Mutations in an antibody Fv designed against a PemK/MazF family toxin

The target was a type II toxin-antitoxin system PemK/MazF family toxin from a Gemmatimonadales bacterium.

Target sequence: MSLDRGEIYLVSPPPGKDPKRSRALVVVSRQTLCDSKADKVICAPINSEADGRSTEVAVGVEDGLKHKSVVNCDQLVLVEKSRLNNYLGSLSSKKLAVLRDALRIALDVE

Starting Fv, numbered sequentially along each chain: VH: EVQLVESGGGLVQPGGSLRLSCAASGFTLSDYFIHWVRQAPGKGLEWVGAIIAKFGYTNYADSVKGRFTISADTSKNTAYLQMNSLRAEDTAVYYCARPYSNRPGSGLAYWGQGTLVTVSS VL: DIQMTQSPSSLSASVGDRVTITCRASQVINKNLAWYQQKPGKAPKLLIYAASTLQSGVPSRFSGSGSGTDFTLTISSLQPEDFATYYCQQGFQGPYTFGQGTKVEIK

Folding the sequences together gives this model.
């Protein structure tokens, strides 16, 4: 199954954690890593509350979420591709551009 | 064998309410997105909404938001469409459907037979 | 919302003809497109998912192509049982909209 940058998934917590604490995560790794045989990709979590930071990307119902939320580019996580099964939606090209800028700021890169 | 069976359709007056059921067999309903799709007589398909009960996620079309509620009872392996404040334009055959998997691009592989809702004076 | 526009709205063809139906999305949806066949009085049947993957049990005369915004369903040699209405549906973001349908009539 294909995996694209900008896809949003519901991901269950790891074994041994509360199974009802699912998180919405957006895939932020470059497409060549998503397409590779590597077993993991980098994701950013989606939080219901915004802090107003430039490292946050606005998302909402149009992206497959219950309500207005933000992508938190300051809290990147490494996620096994095998856990990316419950697809909610995808970021538009416009929001992918905003995501690119937010990640650049979060990681202090050009 | 994966099966979905809708029930609960019928005649109802404008402003009334009706609850449709989608009974699932051959799989655990709460693990999959369950979609509701409707089709007015002689018209095309219209997506109504979806639920994935395991995670408590629902999503609705703007045309039904605030009037329709999708829920599930995992002990009965059944999803429900609660329709309130019904209008003539809600007259349609209502289908429930499930994708092959919850991954992107899978389409709706399994459909029920549909149940007719007629909203008329 | 992502609007899905099918073309043509209807067509007539003979048994054995090659039939092509197109679907255009109002924005990029990658390969998140499905095709359905619906016969009168029946539920829709999934033909193609992920733009080009043939659903199990669907005859090989059906094929899908495209990505981004422009997609095509092809029936390589039309059979009498292919008289139906065909719908595309995007699965890229909610609401998961359908095209308006294409009615295929056998001459």
């Amino acid at each position: 199954m294909s995996l694209d940058r900008g896809e949003i998934y519901l991901v269950s917590p790891p074994p041994g954690k509360d199974p009802k604490r699912s998180r919405a995560l957006v895939v932020v790794s470059r497409q060549t890593l998503c397409d590779s045989k590597a077993d993991k990709v980098i994701c950013a979590p989606i939080n219901s509350e915004a802090d107003g930071r430039s490292t946050e990307v606005a998302v909402g119902v149009e992206d497959g979420l219950k309500h207005k939320s933000v992508v938190n580019c300051d809290q990147l996580v490494l996620v096994e591709k095998s856990r990316l099964n419950n697809y909610l939606g995808s970021l538009s090209s416009k929001k992918l551009a905003v995501l690119r800028d937010a990640l650049r700021i979060a990681l202090d890169v050009e | 064998e994966v099966q979905l069976v809708e029930s609960g359709g019928g005649l109802v007056q404008p402003g009334g309410s009706l609850r449709l059921s989608c009974a699932a067999s051959g799989f655990t309903l709460s693990d999959y997105f369950i979609h509701w799709v409707r089709q007015a007589p002689g018209k095309g398909l219209e997506w109504v909404g979806a639920i994935i009960a395991k995670f408590g996620y629902t999503n609705y079309a703007d045309s039904v938001k605030g009037r329709f509620t999708i829920s599930a009872d995992t002990s009965k392996n059944t999803a429900y469409l609660q329709m309130n404040s019904l209008r003539a334009e809600d007259t349609a055959v209502y289908y429930c459907a499930r994708p092959y998997s919850n991954r992107p691009g899978s389409g709706l592989a399994y459909w029920g037979q549909g149940t007719l809702v007629t909203v008329s004076s | 919302d992502i609007q899905m526009t099918q073309s043509p709205s209807s067509l007539s063809a003979s048994v054995g003809d090659r039939v092509t139906i197109t679907c255009r999305a109002s924005q990029v949806i990658n390969k998140n497109l499905a095709w359905y066949q619906q016969k009168p009085g029946k539920a829709p049947k999934l033909l193609i998912y992920a733009a080009s993957t043939l659903q199990s049990g669907v005859p090989s005369r059906f094929s899908g192509s495209g990505s981004g915004t422009d997609f095509t369903l092809t029936i390589s040699s039309l059979q009498p049982e292919d008289f139906a209405t065909y719908y595309c549906q995007q699965g890229f973001q909610g609401p998961y909209t359908f095209g308006q349908g294409t009615k295929v009539e056998i001459k």

All structures were predicted, and every binding outcome was computed from them rather than measured.

The first variant changed light-chain phenylalanine 92 to isoleucine and tyrosine 96 to leucine. Phe92 had packed against target Ser90 and Leu91, its backbone hydrogen-bonding to target Tyr87 and Ser90, while Tyr96 had bonded to the target Leu88 backbone. Predicted binding was essentially unchanged, and the starting Fv remained the working design. Ile92 kept the Tyr87 bond and Ser90 packing, but Leu96 made no lasting contact, suggesting that the tyrosine's bond was dispensable.

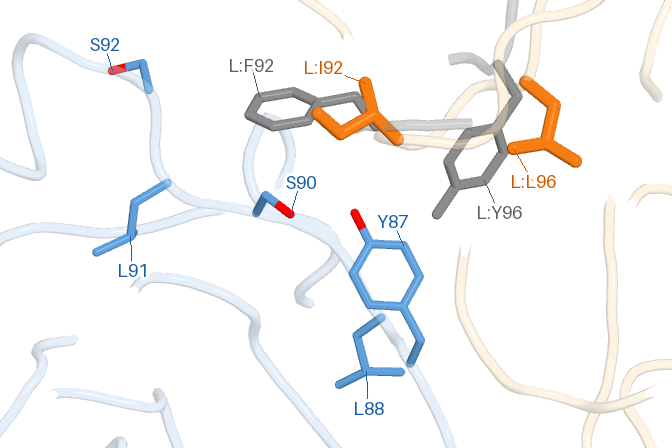
Light-chain phenylalanine 92 to isoleucine and tyrosine 96 to leucine, with old side chains gray, new ones orange and target residues, including Tyr87, Leu88 and Ser90, blue. Only one of the repeated predictions is pictured each time, with dashes for its possible hydrogen bonds; the text goes by what most predictions agree on, which may be fewer bonds.

Heavy-chain tyrosine 57 to lysine was paired with heavy-chain proline 104 to tryptophan. Tyr57 had rested against target Leu10, Lys66 and Leu88, and Pro104 against target Tyr9 and Tyr87. The modelled interaction became much weaker, and the variant was dropped. No reliable binding arrangement emerged. Lysine may have suited the leucines and nearby positive charge poorly, or tryptophan may have crowded the proline's site.

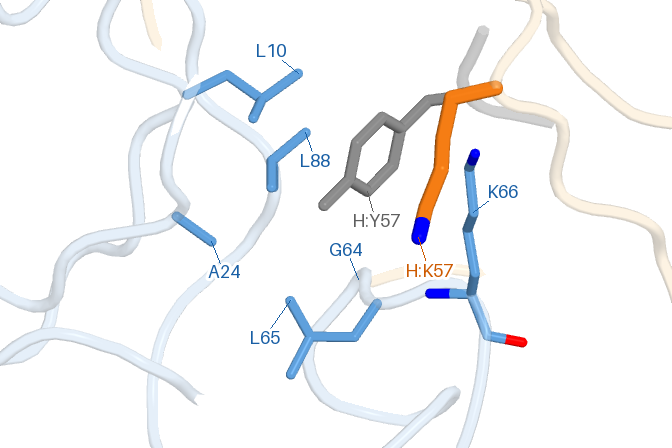
Heavy-chain tyrosine 57 to lysine, overlaid on the earlier pose near target Leu10, Lys66 and Leu88.

Next came heavy-chain asparagine 102 to phenylalanine with light-chain glycine 94 to alanine. Asn102 had packed against and hydrogen-bonded to target Asn86, also pairing backbones with target Tyr87. Gly94 had only grazed target Val61 and Glu62. These mutations were predicted to weaken binding greatly and were discarded. The Fv could not be placed with confidence. Phenylalanine cannot reproduce the amide's hydrogen bonding, though lost flexibility at Gly94 could also have mattered.

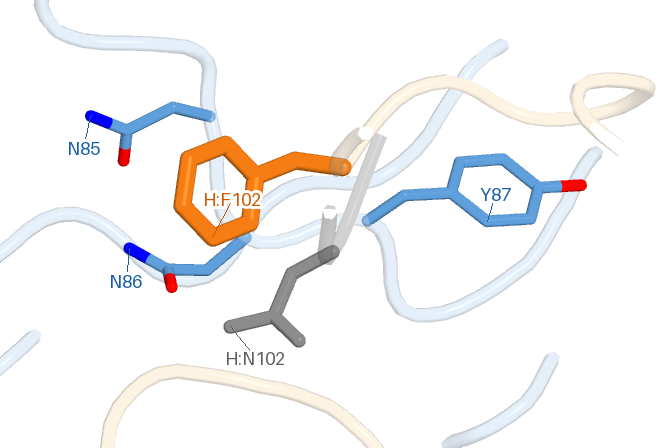
Heavy-chain asparagine 102 to phenylalanine beside target Asn85, Asn86 and Tyr87.

Another variant combined heavy-chain asparagine 102 to tryptophan and proline 104 to phenylalanine, replacing the residues that met target Asn86, Tyr87 and Tyr9. Predicted binding fell sharply, so neither was kept. The position of the Fv was again uncertain. Large rings probably fitted badly where CDR-H3 ran close to the target backbone, although their separate effects were unknown.

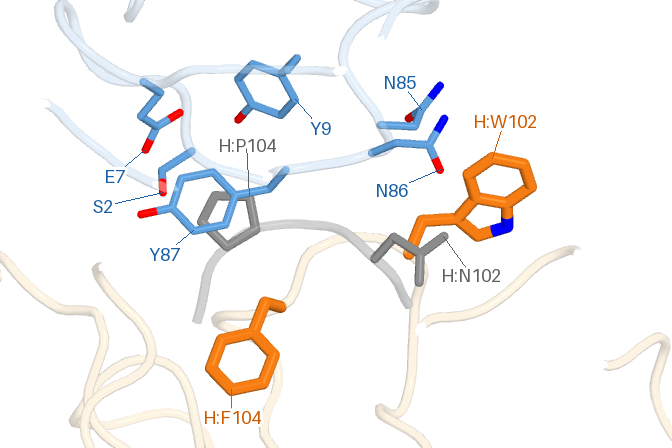
Heavy-chain asparagine 102 to tryptophan and proline 104 to phenylalanine, overlaid on the earlier pose near target Tyr9, Asn86 and Tyr87.

Heavy-chain phenylalanine 55 to tryptophan altered a CDR-H2 ring that had lain against target Leu10, Ser22 and Asn86. The modelled interaction got far weaker, and Phe55 stayed. No dependable pose was found, perhaps because tryptophan's fused rings were too broad for the site.

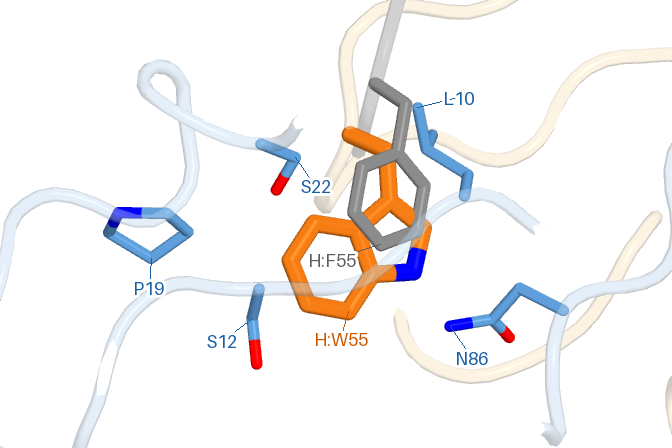
Heavy-chain phenylalanine 55 to tryptophan near target Leu10, Ser22 and Asn86.

Light-chain phenylalanine 92 to histidine was tried with glutamine 93 to phenylalanine. Phe92 had contacted target Tyr87, Ser90 and Leu91, and Gln93 had hydrogen-bonded to the target Glu62 backbone. The pair was predicted to strengthen binding, and this became the working design. His92 kept only its backbone bond to Tyr87, Phe93 packed against Glu62, and light-chain Tyr96 lost its bond to target Leu88. The new packing may have helped, but the contacts did not clearly explain the gain.

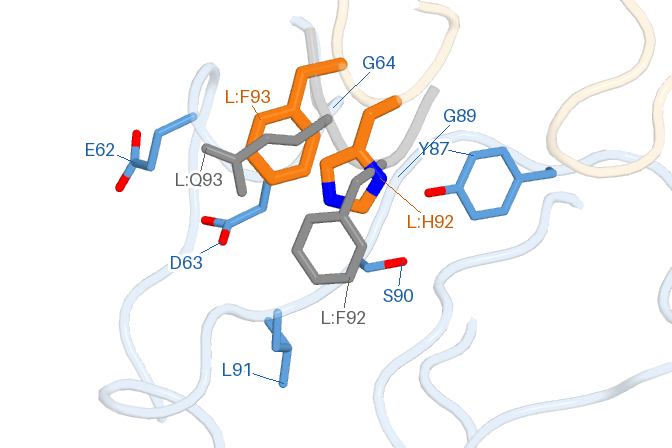
Light-chain phenylalanine 92 to histidine and glutamine 93 to phenylalanine near target Glu62, Tyr87 and Ser90.

Heavy-chain aspartate 31 to asparagine removed a charge from a CDR-H1 residue that had just brushed target Asn86. Predicted binding held steady, and the mutation was not adopted. Asn31 made the same marginal contact, so charge seemed unimportant here.

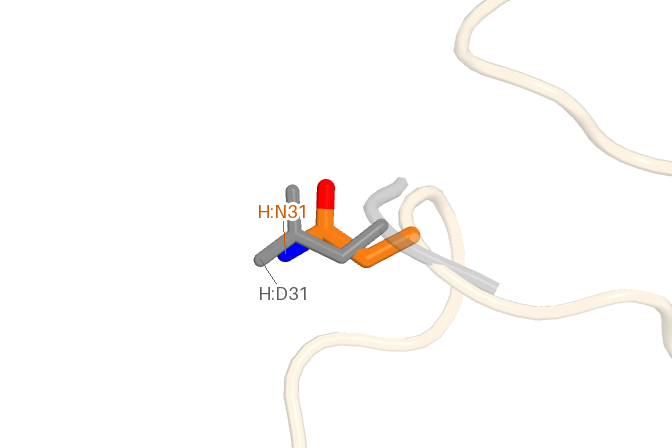
Heavy-chain aspartate 31 to asparagine, with no target residue close enough to show.

Heavy-chain serine 106 to histidine was combined with light-chain proline 95 to arginine. Neither original residue had touched the target consistently. The modelled interaction grew stronger, and both mutations entered the working design. His106 still made no regular contact, whereas Arg95 packed against target Val61. Light-chain His92 gained packing and backbone bonds with target Ser90, while light-chain Phe93 left target Glu62. Replacing the rigid proline may have let CDR-L3 resettle, though a contribution from His106 could not be excluded.

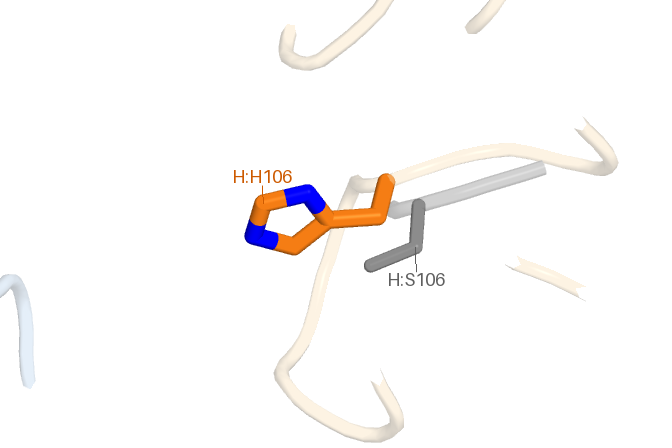
Heavy-chain serine 106 to histidine, with no target residue within drawing distance.

Heavy-chain asparagine 102 to methionine came with light-chain phenylalanine 93 to serine. Asn102 had engaged target Asn86 and Tyr87, and Phe93 by then lay against target Ser90 and Ser92. Predicted binding weakened greatly, and the variant was set aside. Met102 kept the Tyr87 backbone pairing but lost Asn86, and Ser93 only skimmed the target. Light-chain Gly94 gained a backbone bond with target Leu88, but heavy-chain Arg103 lost target Asn85, and light-chain His92 lost a bond to Ser90. Every replacement of Asn102 had accompanied a large loss, implicating its amide, although none was tested alone.

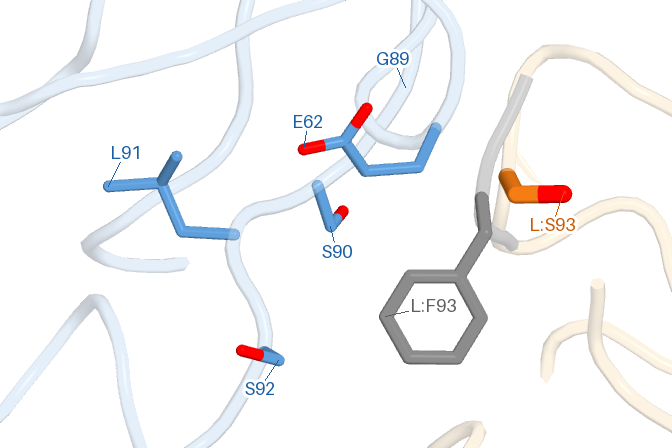
Light-chain phenylalanine 93 to serine near target Glu62, Gly89 and Ser90.

Heavy-chain arginine 103 to isoleucine replaced a residue that had packed against target Met1 and Asn85 and hydrogen-bonded to the backbones of target Leu84 and Asn85. The mutation was predicted to weaken binding severely, so Arg103 was retained. No trustworthy complex was obtained. A short, branched side chain presumably could supply neither arginine's reach nor its hydrogen-bond donors.

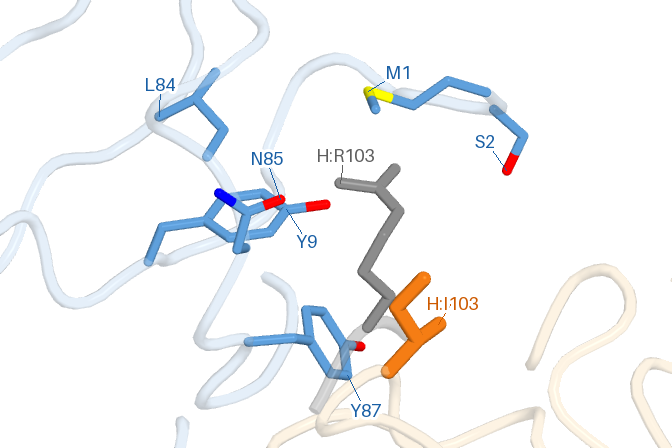
Heavy-chain arginine 103 to isoleucine, overlaid on the earlier pose near target Met1, Leu84 and Asn85.

Heavy-chain tyrosine 100 to leucine changed a CDR-H3 residue with no persistent target contact. The modelled interaction stayed about the same, as did the working design. Leu100 also stayed clear of the target, which probably explained the tolerance.

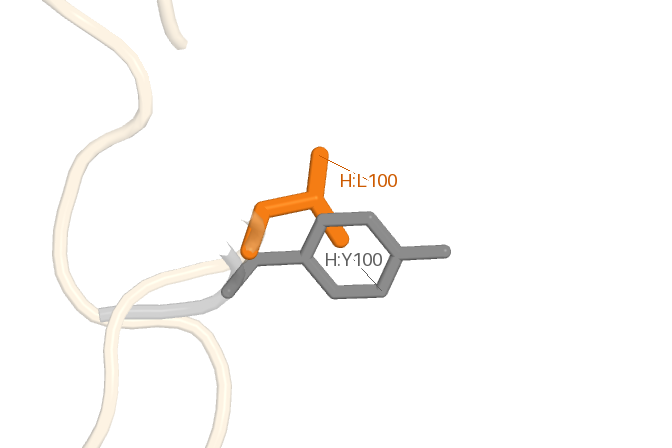
Heavy-chain tyrosine 100 to leucine, with no target residue near enough to draw.

Heavy-chain tyrosine 57 to methionine was joined by light-chain phenylalanine 93 to proline. Tyr57 had packed against target Leu10, Lys66 and Leu88 and by then also bonded to the target Gly64 backbone, while Phe93 had touched target Ser90 and Ser92. The modelled interaction was much weaker, and neither mutation was carried forward. Met57 packed against target Leu65 and Leu88 without the hydrogen bond. Pro93 met target Asp63 and Gly89, and light-chain His92 lost its backbone bonds to target Tyr87 and Ser90. The missing tyrosine, a loop distorted by proline, or both could have been responsible.

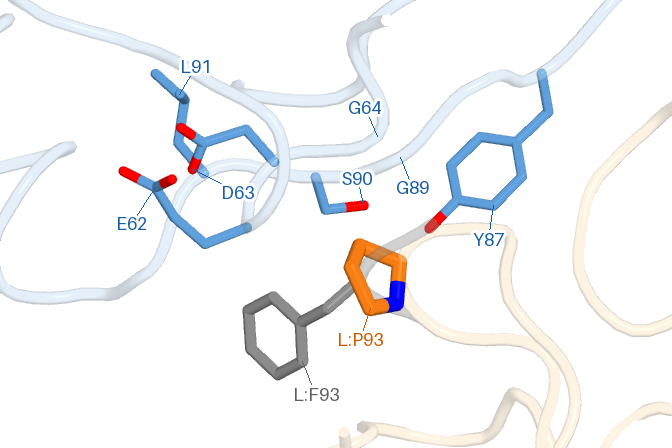
Light-chain phenylalanine 93 to proline near target Asp63, Tyr87, Gly89 and Ser90.

Light-chain histidine 92 to phenylalanine and phenylalanine 93 to glutamine restored the starting residues. His92 had bonded through its backbone to target Tyr87 and Ser90, and Phe93 had packed on target Ser90 and Ser92. Predicted binding barely moved, and the working design stood. Phe92 kept only Ser90 packing, while Gln93 bonded to the backbones of target Glu62 and Gly64. These bonds may have offset those lost, and the earlier advantage of His92 with Phe93 apparently depended on the surrounding sequence.

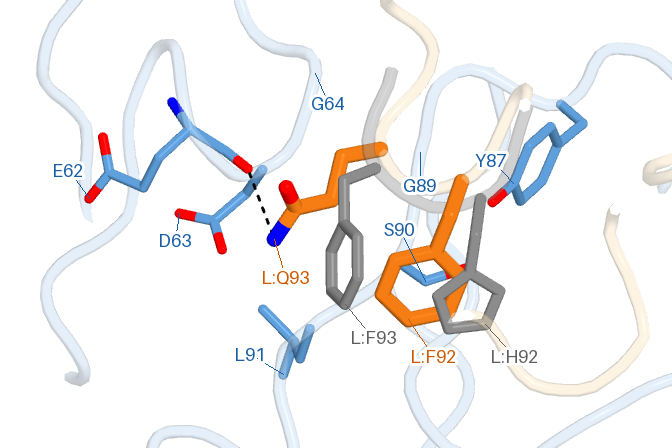
Light-chain histidine 92 to phenylalanine and phenylalanine 93 to glutamine near target Glu62, Gly64 and Ser90.

Light-chain phenylalanine 93 to isoleucine changed only the ring lying against target Ser90 and Ser92. The modelled interaction got stronger, making this the working design. Ile93 packed against target Glu62 and Asp63. Heavy-chain Phe33 and Ile52 gained packing on target Asn86, and heavy-chain Asn59 bonded to the target Gly64 backbone, although light-chain His92 lost its backbone bonds to Ser90. The compact side chain may have let the heavy chain seat more closely.

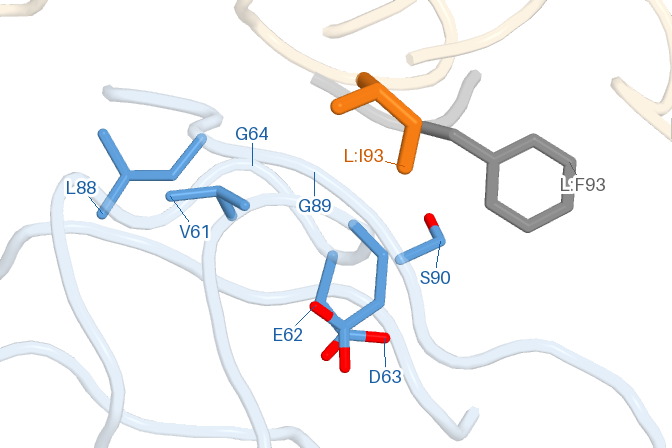
Light-chain phenylalanine 93 to isoleucine near target Glu62, Asp63 and Ser90.

Heavy-chain phenylalanine 55 to tyrosine added a hydroxyl to a ring touching target Leu10, Ser12, Ser22 and Asn86. Predicted binding was little changed, and Phe55 was kept. Tyr55 exchanged the Asn86 contact for target Pro19. Given the tryptophan result, the site seemed to accept a six-membered ring but not a broader one.

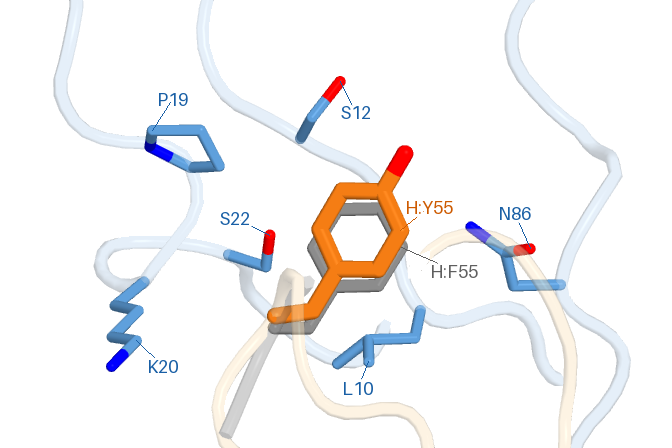
Heavy-chain phenylalanine 55 to tyrosine near target Leu10, Ser12, Pro19 and Ser22.

The best design overall carried heavy-chain serine 106 to histidine and light-chain phenylalanine 92 to histidine, glutamine 93 to isoleucine and proline 95 to arginine. It had a confidently modelled interface and was predicted to bind far more strongly than the starting Fv.

Final sequence: VH: EVQLVESGGGLVQPGGSLRLSCAASGFTLSDYFIHWVRQAPGKGLEWVGAIIAKFGYTNYADSVKGRFTISADTSKNTAYLQMNSLRAEDTAVYYCARPYSNRPGHGLAYWGQGTLVTVSS VL: DIQMTQSPSSLSASVGDRVTITCRASQVINKNLAWYQQKPGKAPKLLIYAASTLQSGVPSRFSGSGSGTDFTLTISSLQPEDFATYYCQQGHIGRYTFGQGTKVEIK

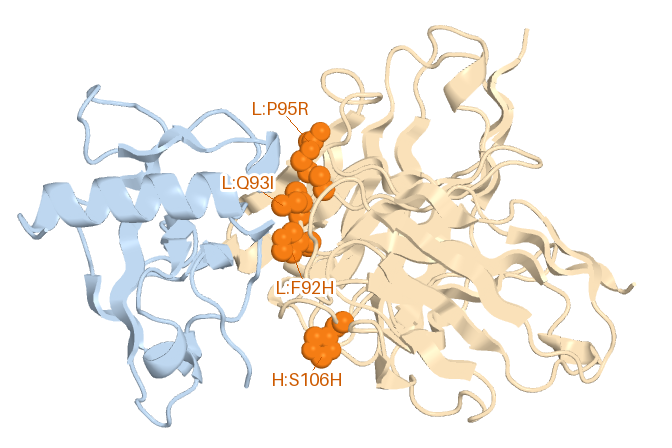
The final complex, with the target pale blue, the Fv pale orange and side chains that differ from the start as orange spheres.

The predictions favored keeping the heavy-chain core. That meant an amide at 102 for target Asn86, arginine at 103 reaching target Met1 and the Ser2 and Leu84 backbones, and compact proline at 104 against target Tyr9 and Tyr87. Beside target Leu10, they favored phenylalanine or tyrosine at heavy-chain 55 and tyrosine at 57, with heavy-chain Phe33, Ile52 and Asn59 adding support. The evidence for 57, 102 and 104 came only from paired mutations.

The light-chain CDR-L3 offered more room for change. The predictions favored branched, nonpolar Ile93 against target Glu62 and Asp63, alongside Arg95 on target Val61 and backbone bonds from His92 and Gly94 to target Tyr87 and Leu88. They argued against tryptophan at heavy-chain 55 and isoleucine at 103 and, less certainly, against bulky or nonpolar replacements at heavy-chain 102, large rings at 104, and serine or proline at light-chain 93.